Client: The site on UPF0310 protein ACPL_6756, from Actinomycetota, mixes positively charged arginines and lysine with greasy methionine and leucines. How does an antibody accommodate both?

The target sequence is: MKHWLGVVCRDHVRRGVERGIAQLGHGKRAGLARLAAGDGFVYYSPRTSLRDGAPLRAFTALGVVADGEIWQADEGDFQPWRRRIDYLPEVSETPIASLALAFTAQPGWGMQLRRGLVQLSEADFGRIRAAMLAVG

The starting antibody Fv is: VH: QVQLQESGPGLVQPSQSLSITCTVSGFPFGEYNAHWVRQSPGKGLEWLGVILYWGITEYNAAFISRLSISKDNSKSQVFFKMNSLQTNDTAIYFCVRESNDTDTLEYWGQGTLVTVSA VL: DVLMTQTPLSLPVSLGDQASISCRSSQTLLDNDGDNDLEWYLQKPGQSPKLLIYKASNRASGVPDRFSGSGSGTDFTLKISRVEAADLGVYYCFQDLHTPLTFGGGTKLEIK

The two are predicted to dock like this:
């Protein structure tokens, strides 16, 4: 099983959670095509919204890649690729700075977020999952 | 149609600062990563840094002490500033937008020549 | 920094010839997804670089199928099956895995 970190602003994460979907990289196919059913999935949100938001830098949603294939939606001038995610309904937003991840210990780790999808080690995903499921 | 246009000073004296503005059109700018690359006879193509769509920057370590990249999404502009220029900083400077489809340096401006001369 | 070494530095050809350009990286370019983060760019005189190949072997949109890329790890090749006048210029390989991102020194494709 693989474990994935998607990079999306919180307002888009919340809309995706309401619909049970993931949409990455401004609707591109390539990132979603790497996901497989049963994979672990977590969103990281650097900001609350894309253009007029504030810094957030927190994990904002957690789930499992659902069965089924990716598809291309039609929203007029925008045809984003989407995939279904079975999101856990009650997770705590968890600041990335509150965790000691192997991923964030590497110099230049922010550069890896550039593509909007990062594969995580099982250990790092487990740390994020445990923190997001912990009742505060 | 995606277009990028660099605007810079042309000629700069040694020890001075360089400022270049990249104006972007043909797409909603605030959702894309932007890179700076320069080209010189002595060093060829050099990657200088990137500003990610949410505002975080990463710089080539060789330039980090004197380089600053910023942007203004409302104006669709990316800004490049480099301090303490020397003659070996003479180069063509490019702004480059990533393709969201391929994650590559697909959209390049024409470049602006900056000459550092006493 | 990852050193990108291209050979040859200059490649004289006749129109219609096959051309082959080599790029070697000082570190593996194979990422955790099994993709090689190696790109090829063509710069024609007076122009900006243009993307030809990404992930070692995928042609960018609009690039003719006479261009092909291959290789893995640290050793990569760009082939042009039948050189046309529009293909003349300087070819650069580029690694997009390790920070800082780095270009090769270039290979000039020119007429004999």

Consultant: Charges need polar partners or access to water, while greasy side chains favor burial. All structures and outcomes here are computed, not measured. Numbering is sequential along each chain.

Client: What happens in a trial of heavy-chain W54D/N100Y?

Consultant: The pair is predicted to be deleterious, so the starting design stays. In CDR-H2, W54 rests against target V7, P46, R47 and L113; aspartate keeps only P46 of these, adding hydrogen bonds to target Y44 and R57. In CDR-H3, Y100 loses asparagine's hydrogen bond to target H26. Contacts elsewhere also disappear, and neither substitution can be blamed alone.

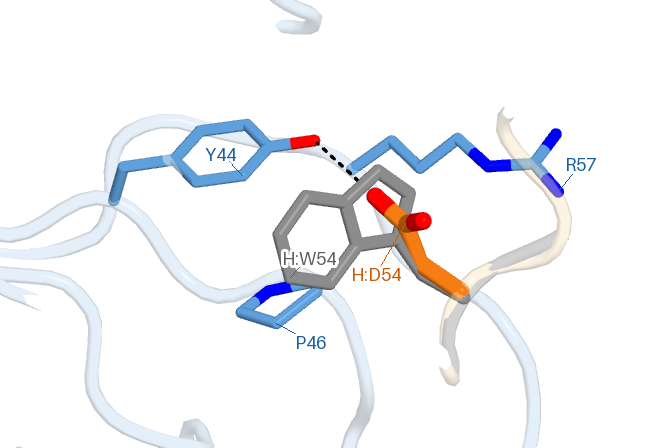
Heavy-chain W54D near target Y44, P46 and R57, with the old binder laid onto the new pose, the old side chain gray, the new orange and target residues blue. The close-ups each come from a single predicted structure, whose polar contacts are dashed; some don't hold up in repeat predictions, and the text doesn't count them.

Client: And heavy-chain D103N with light-chain D37H?

Consultant: That is predicted to be neutral and is not kept. Salt bridges from heavy-chain D103 to target K28 and light-chain D37 to target R115 vanish. However, N103 hydrogen-bonds to the backbone of target R114, and H37 to R115, so uncharged polar partners may suffice.

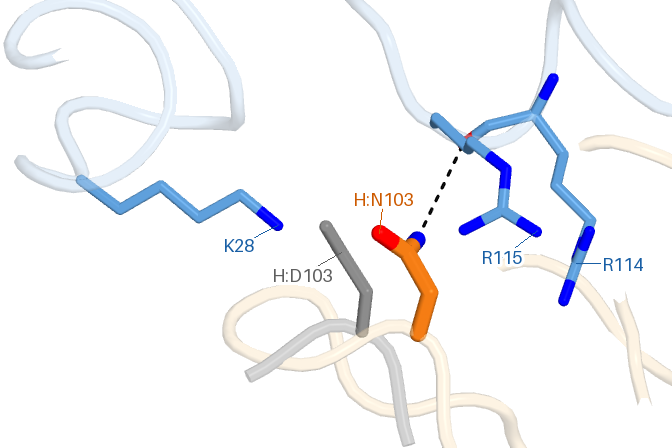
Heavy-chain D103N with target K28, R114 and R115.

Client: What about light-chain D37W?

Consultant: The model finds binding about equally likely, so D37 stays. This CDR-L1 position trades its salt bridge with target R115 for nonpolar contact. Aromatic rings can lie against arginine, which may compensate.

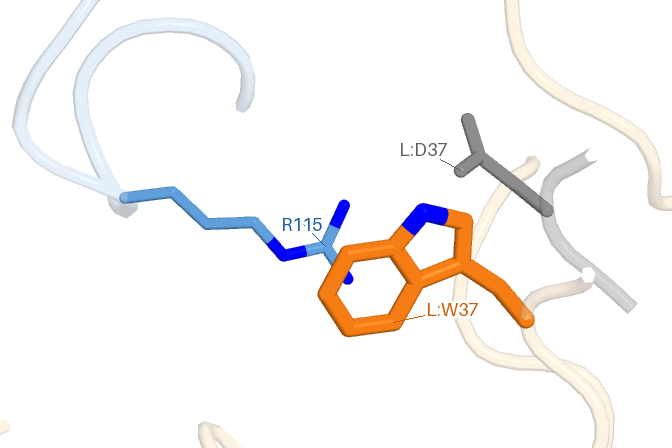
Light-chain D37W with target R115.

Client: How does heavy-chain F29L/G30Y fare?

Consultant: It is predicted to be beneficial and becomes the best design so far. In CDR-H1, G30 only grazes target L50, whereas tyrosine settles against both L50 and R51. Neither residue at position 29 makes steady target contact. The added surface plausibly helps, although this trial cannot separate the substitutions.

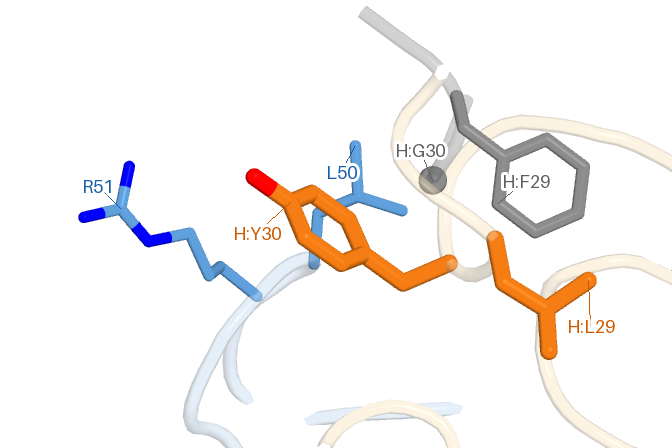
Heavy-chain F29L/G30Y with target L50 and R51.

Client: From there, what does light-chain T99G do?

Consultant: Its predicted effect is neutral, and it is dropped. Glycine removes this CDR-L3 contact with target M111, perhaps tolerably because other residues also surround the methionine.

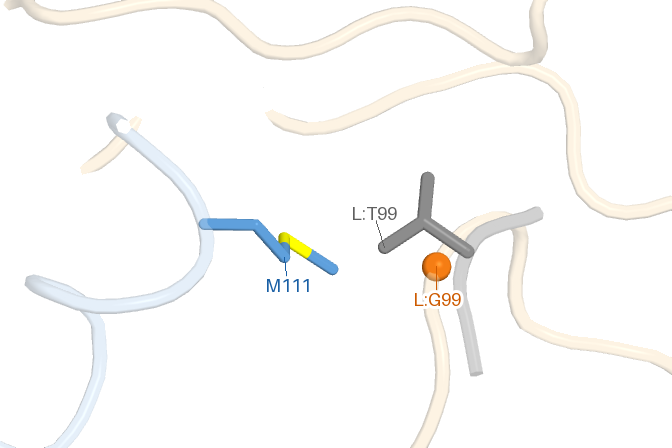
Light-chain T99G with target M111.

Client: And heavy-chain N33H?

Consultant: By the model, this design is more likely to bind, making it the best design so far. In the preceding design, CDR-H1's N33 hardly reaches target R114. Histidine lies against that arginine and hydrogen-bonds to its backbone, so a polar ring apparently supplies both surface and a bonding partner.

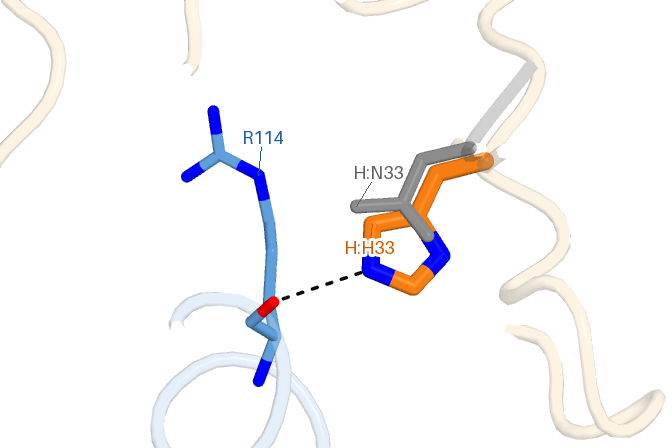
Heavy-chain N33H with target R114.

Client: What follows from heavy-chain L52A with light-chain L101Y?

Consultant: That is predicted to be strongly deleterious and is discarded. Alanine loses the leucine's contact with target R114. In CDR-L3, Y101 keeps contact with target M111 and adds a hydrogen bond to R114, but heavy-chain E58 loses contact with target G110. Lost support around the arginine or crowding by tyrosine could be responsible; neither substitution is isolated.

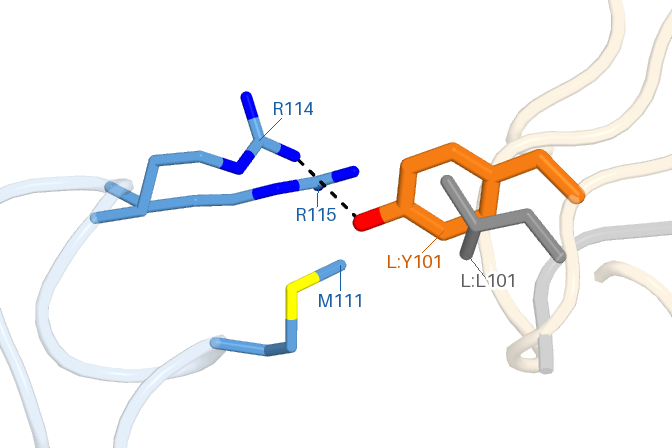
Light-chain L101Y with target M111, R114 and R115.

Client: What about light-chain D96F?

Consultant: The prediction is neutral, so D96 remains. This CDR-L3 aspartate forms salt bridges with target R114 and R115. Phenylalanine instead leans on R114, while light-chain K55 comes near the like-charged R115. Ring contact may offset the electrostatic cost.

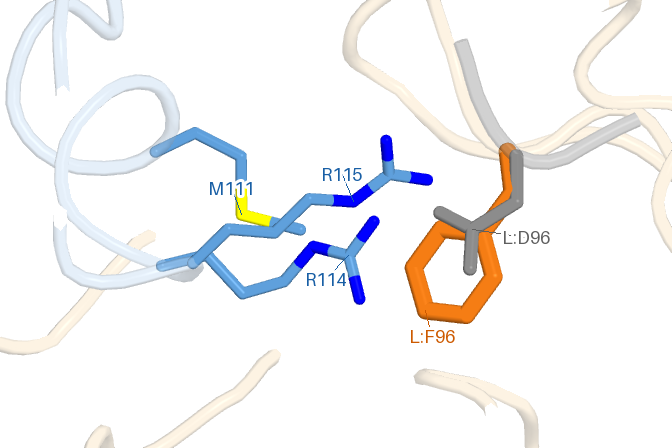
Light-chain D96F with target M111, R114 and R115.

Client: And heavy-chain W54G?

Consultant: Predicted binding is essentially unchanged, and tryptophan stays. Glycine abandons target V7, P46 and L113 and only brushes R47, while heavy-chain L52 picks up L113. The contacts do not fully explain this tolerance, but losing the ring alone seems insufficient to explain the W54D/N100Y result.

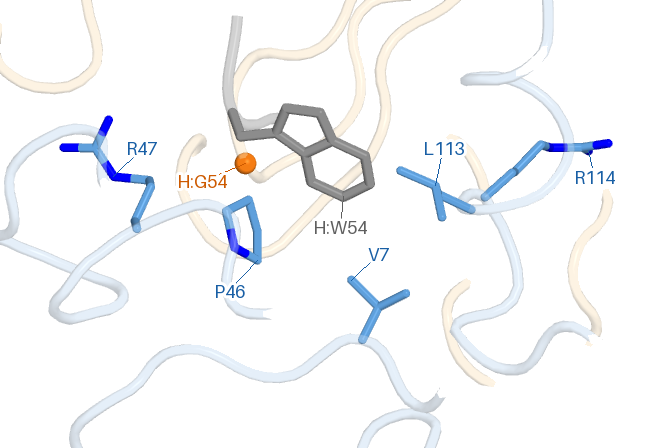
Heavy-chain W54G with target V7, P46, R47, L113 and R114.

Client: How does heavy-chain Y30D compare?

Consultant: The model makes it less likely to bind, so tyrosine is retained. Aspartate scarcely reaches target L50 and R51, and some contacts with target R114 also lapse. Together with the earlier glycine, this suggests that the position needs broad surface more than a charge opposite to R51.

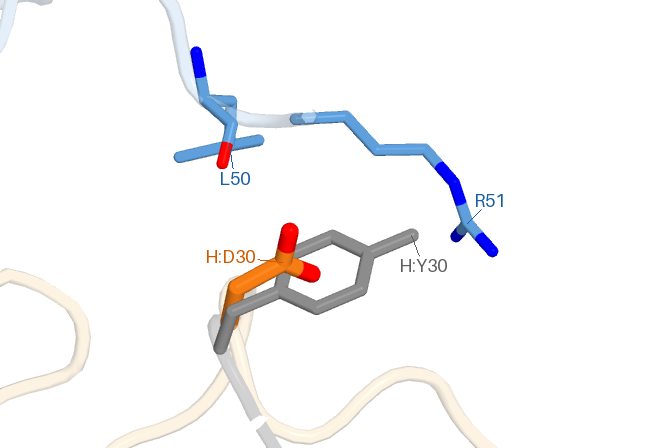
Heavy-chain Y30D with target L50 and R51.

Client: What happens with heavy-chain E98S/D103S?

Consultant: The pair is predicted to be neutral and is not adopted. In CDR-H3, E98's salt bridge and D103's backbone hydrogen bond to target R114 both go. Light-chain D96 gains a backbone hydrogen bond to R114, and heavy-chain D101 meets target K28, possibly compensating.

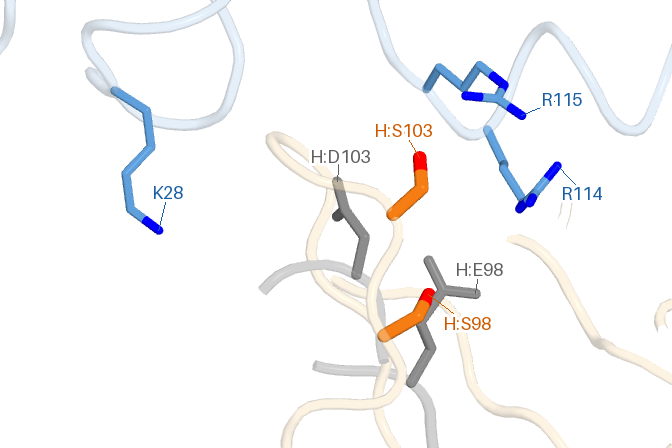
Heavy-chain E98S/D103S with target K28, R114 and R115.

Client: And light-chain D96Y?

Consultant: Binding is about as likely by the model, leaving D96 in place. Tyrosine exchanges the salt bridges for contact with target M111 and R114. Heavy-chain E98 loses its bridge to R114, while heavy-chain D103 gains one to target R115. The arginines seem to accept alternative partners.

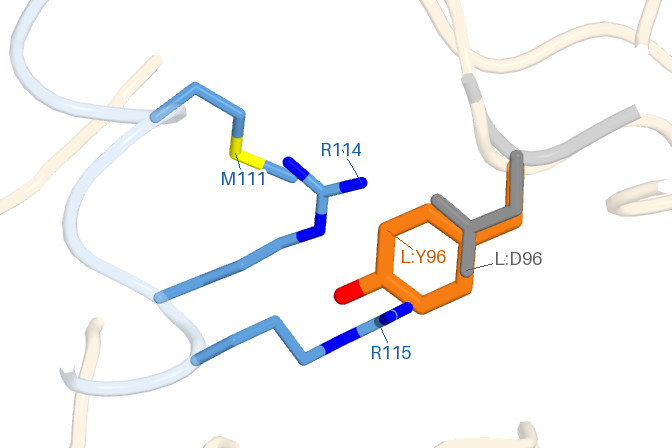
Light-chain D96Y with target M111, R114 and R115.

Client: What does heavy-chain N100T do?

Consultant: It is neutral in the predictions and is set aside. Threonine adds contact with target H26, without evident benefit. The hydrogen bond to target K28 persists, as it does with tyrosine, presumably because it uses the binder's backbone.

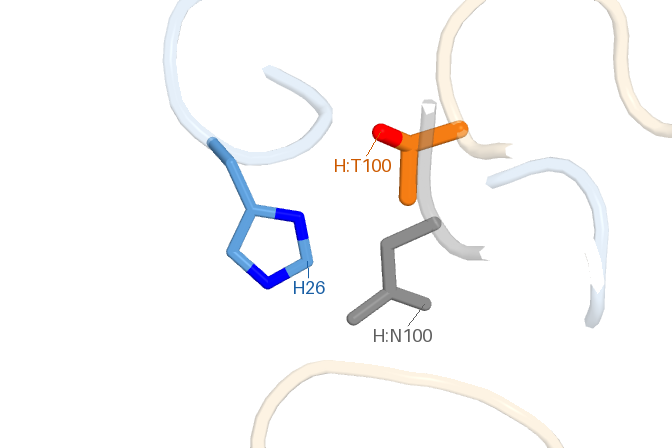
Heavy-chain N100T with target H26.

Client: And heavy-chain E98N with light-chain D31I?

Consultant: Together they are predicted to be neutral, and neither is kept. N98 loses contact with target R114, but heavy-chain D103 forms a replacement salt bridge. In CDR-L1, isoleucine gives up only a marginal contact with target R115.

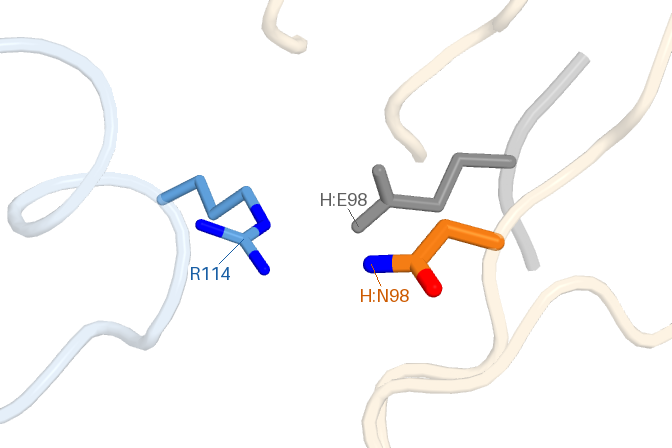
Heavy-chain E98N with target R114.

Client: What about heavy-chain Y53K?

Consultant: It is predicted to be strongly beneficial and becomes the best design so far. Both CDR-H2 side chains touch target L50, lysine presumably through its hydrocarbon stem. Heavy-chain I56 gains contact with target P46, and heavy-chain D103 bridges to target R115, while some contacts with target M111, R114 and R115 disappear. A flexible side chain may let the loop settle differently, but the contacts do not explain so large a gain.

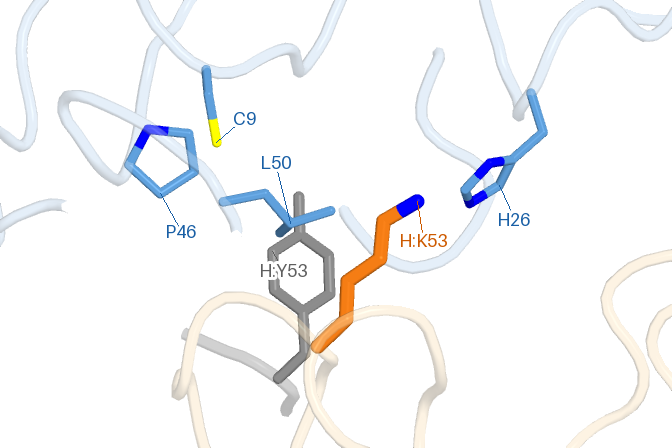
Heavy-chain Y53K with target C9, H26, P46 and L50.

Client: Which design is best overall?

Consultant: The one carrying heavy-chain F29L/G30Y/N33H/Y53K and the original light chain. It has a confidently modelled interface and is predicted to be far more likely to bind than the start.

Its sequence is: VH: QVQLQESGPGLVQPSQSLSITCTVSGFPLYEYHAHWVRQSPGKGLEWLGVILKWGITEYNAAFISRLSISKDNSKSQVFFKMNSLQTNDTAIYFCVRESNDTDTLEYWGQGTLVTVSA VL: DVLMTQTPLSLPVSLGDQASISCRSSQTLLDNDGDNDLEWYLQKPGQSPKLLIYKASNRASGVPDRFSGSGSGTDFTLKISRVEAADLGVYYCFQDLHTPLTFGGGTKLEIK

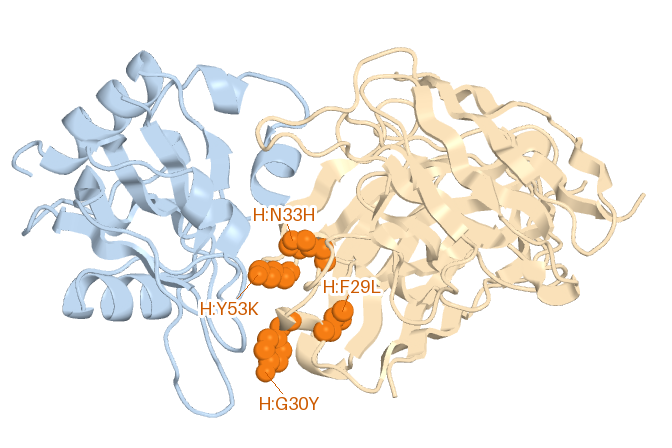
The final complex, with the target pale blue, the binder pale orange and side chains that differ from the start as orange spheres.

Client: So what does this target want from a binder?

Consultant: The predictions favor a broad ring at heavy-chain 30 against target L50 and R51, histidine at heavy-chain 33 against target R114, and lysine rather than tyrosine at heavy-chain 53. They favor keeping heavy-chain L52 and light-chain L101, beside target R114 and M111 respectively, although these are assessed only together.

Acidic heavy-chain E98 and D103 and light-chain D96 meet target K28, R114 and R115, but each appears replaceable, as does the ring of heavy-chain W54. Light-chain D33 pairs with target R34 and is never varied. The predictions argue against aspartate at heavy-chain 30, heavy-chain W54D/N100Y, and heavy-chain L52A combined with light-chain L101Y. Even on this positively charged site, they appear to favor close fit over added negative charge.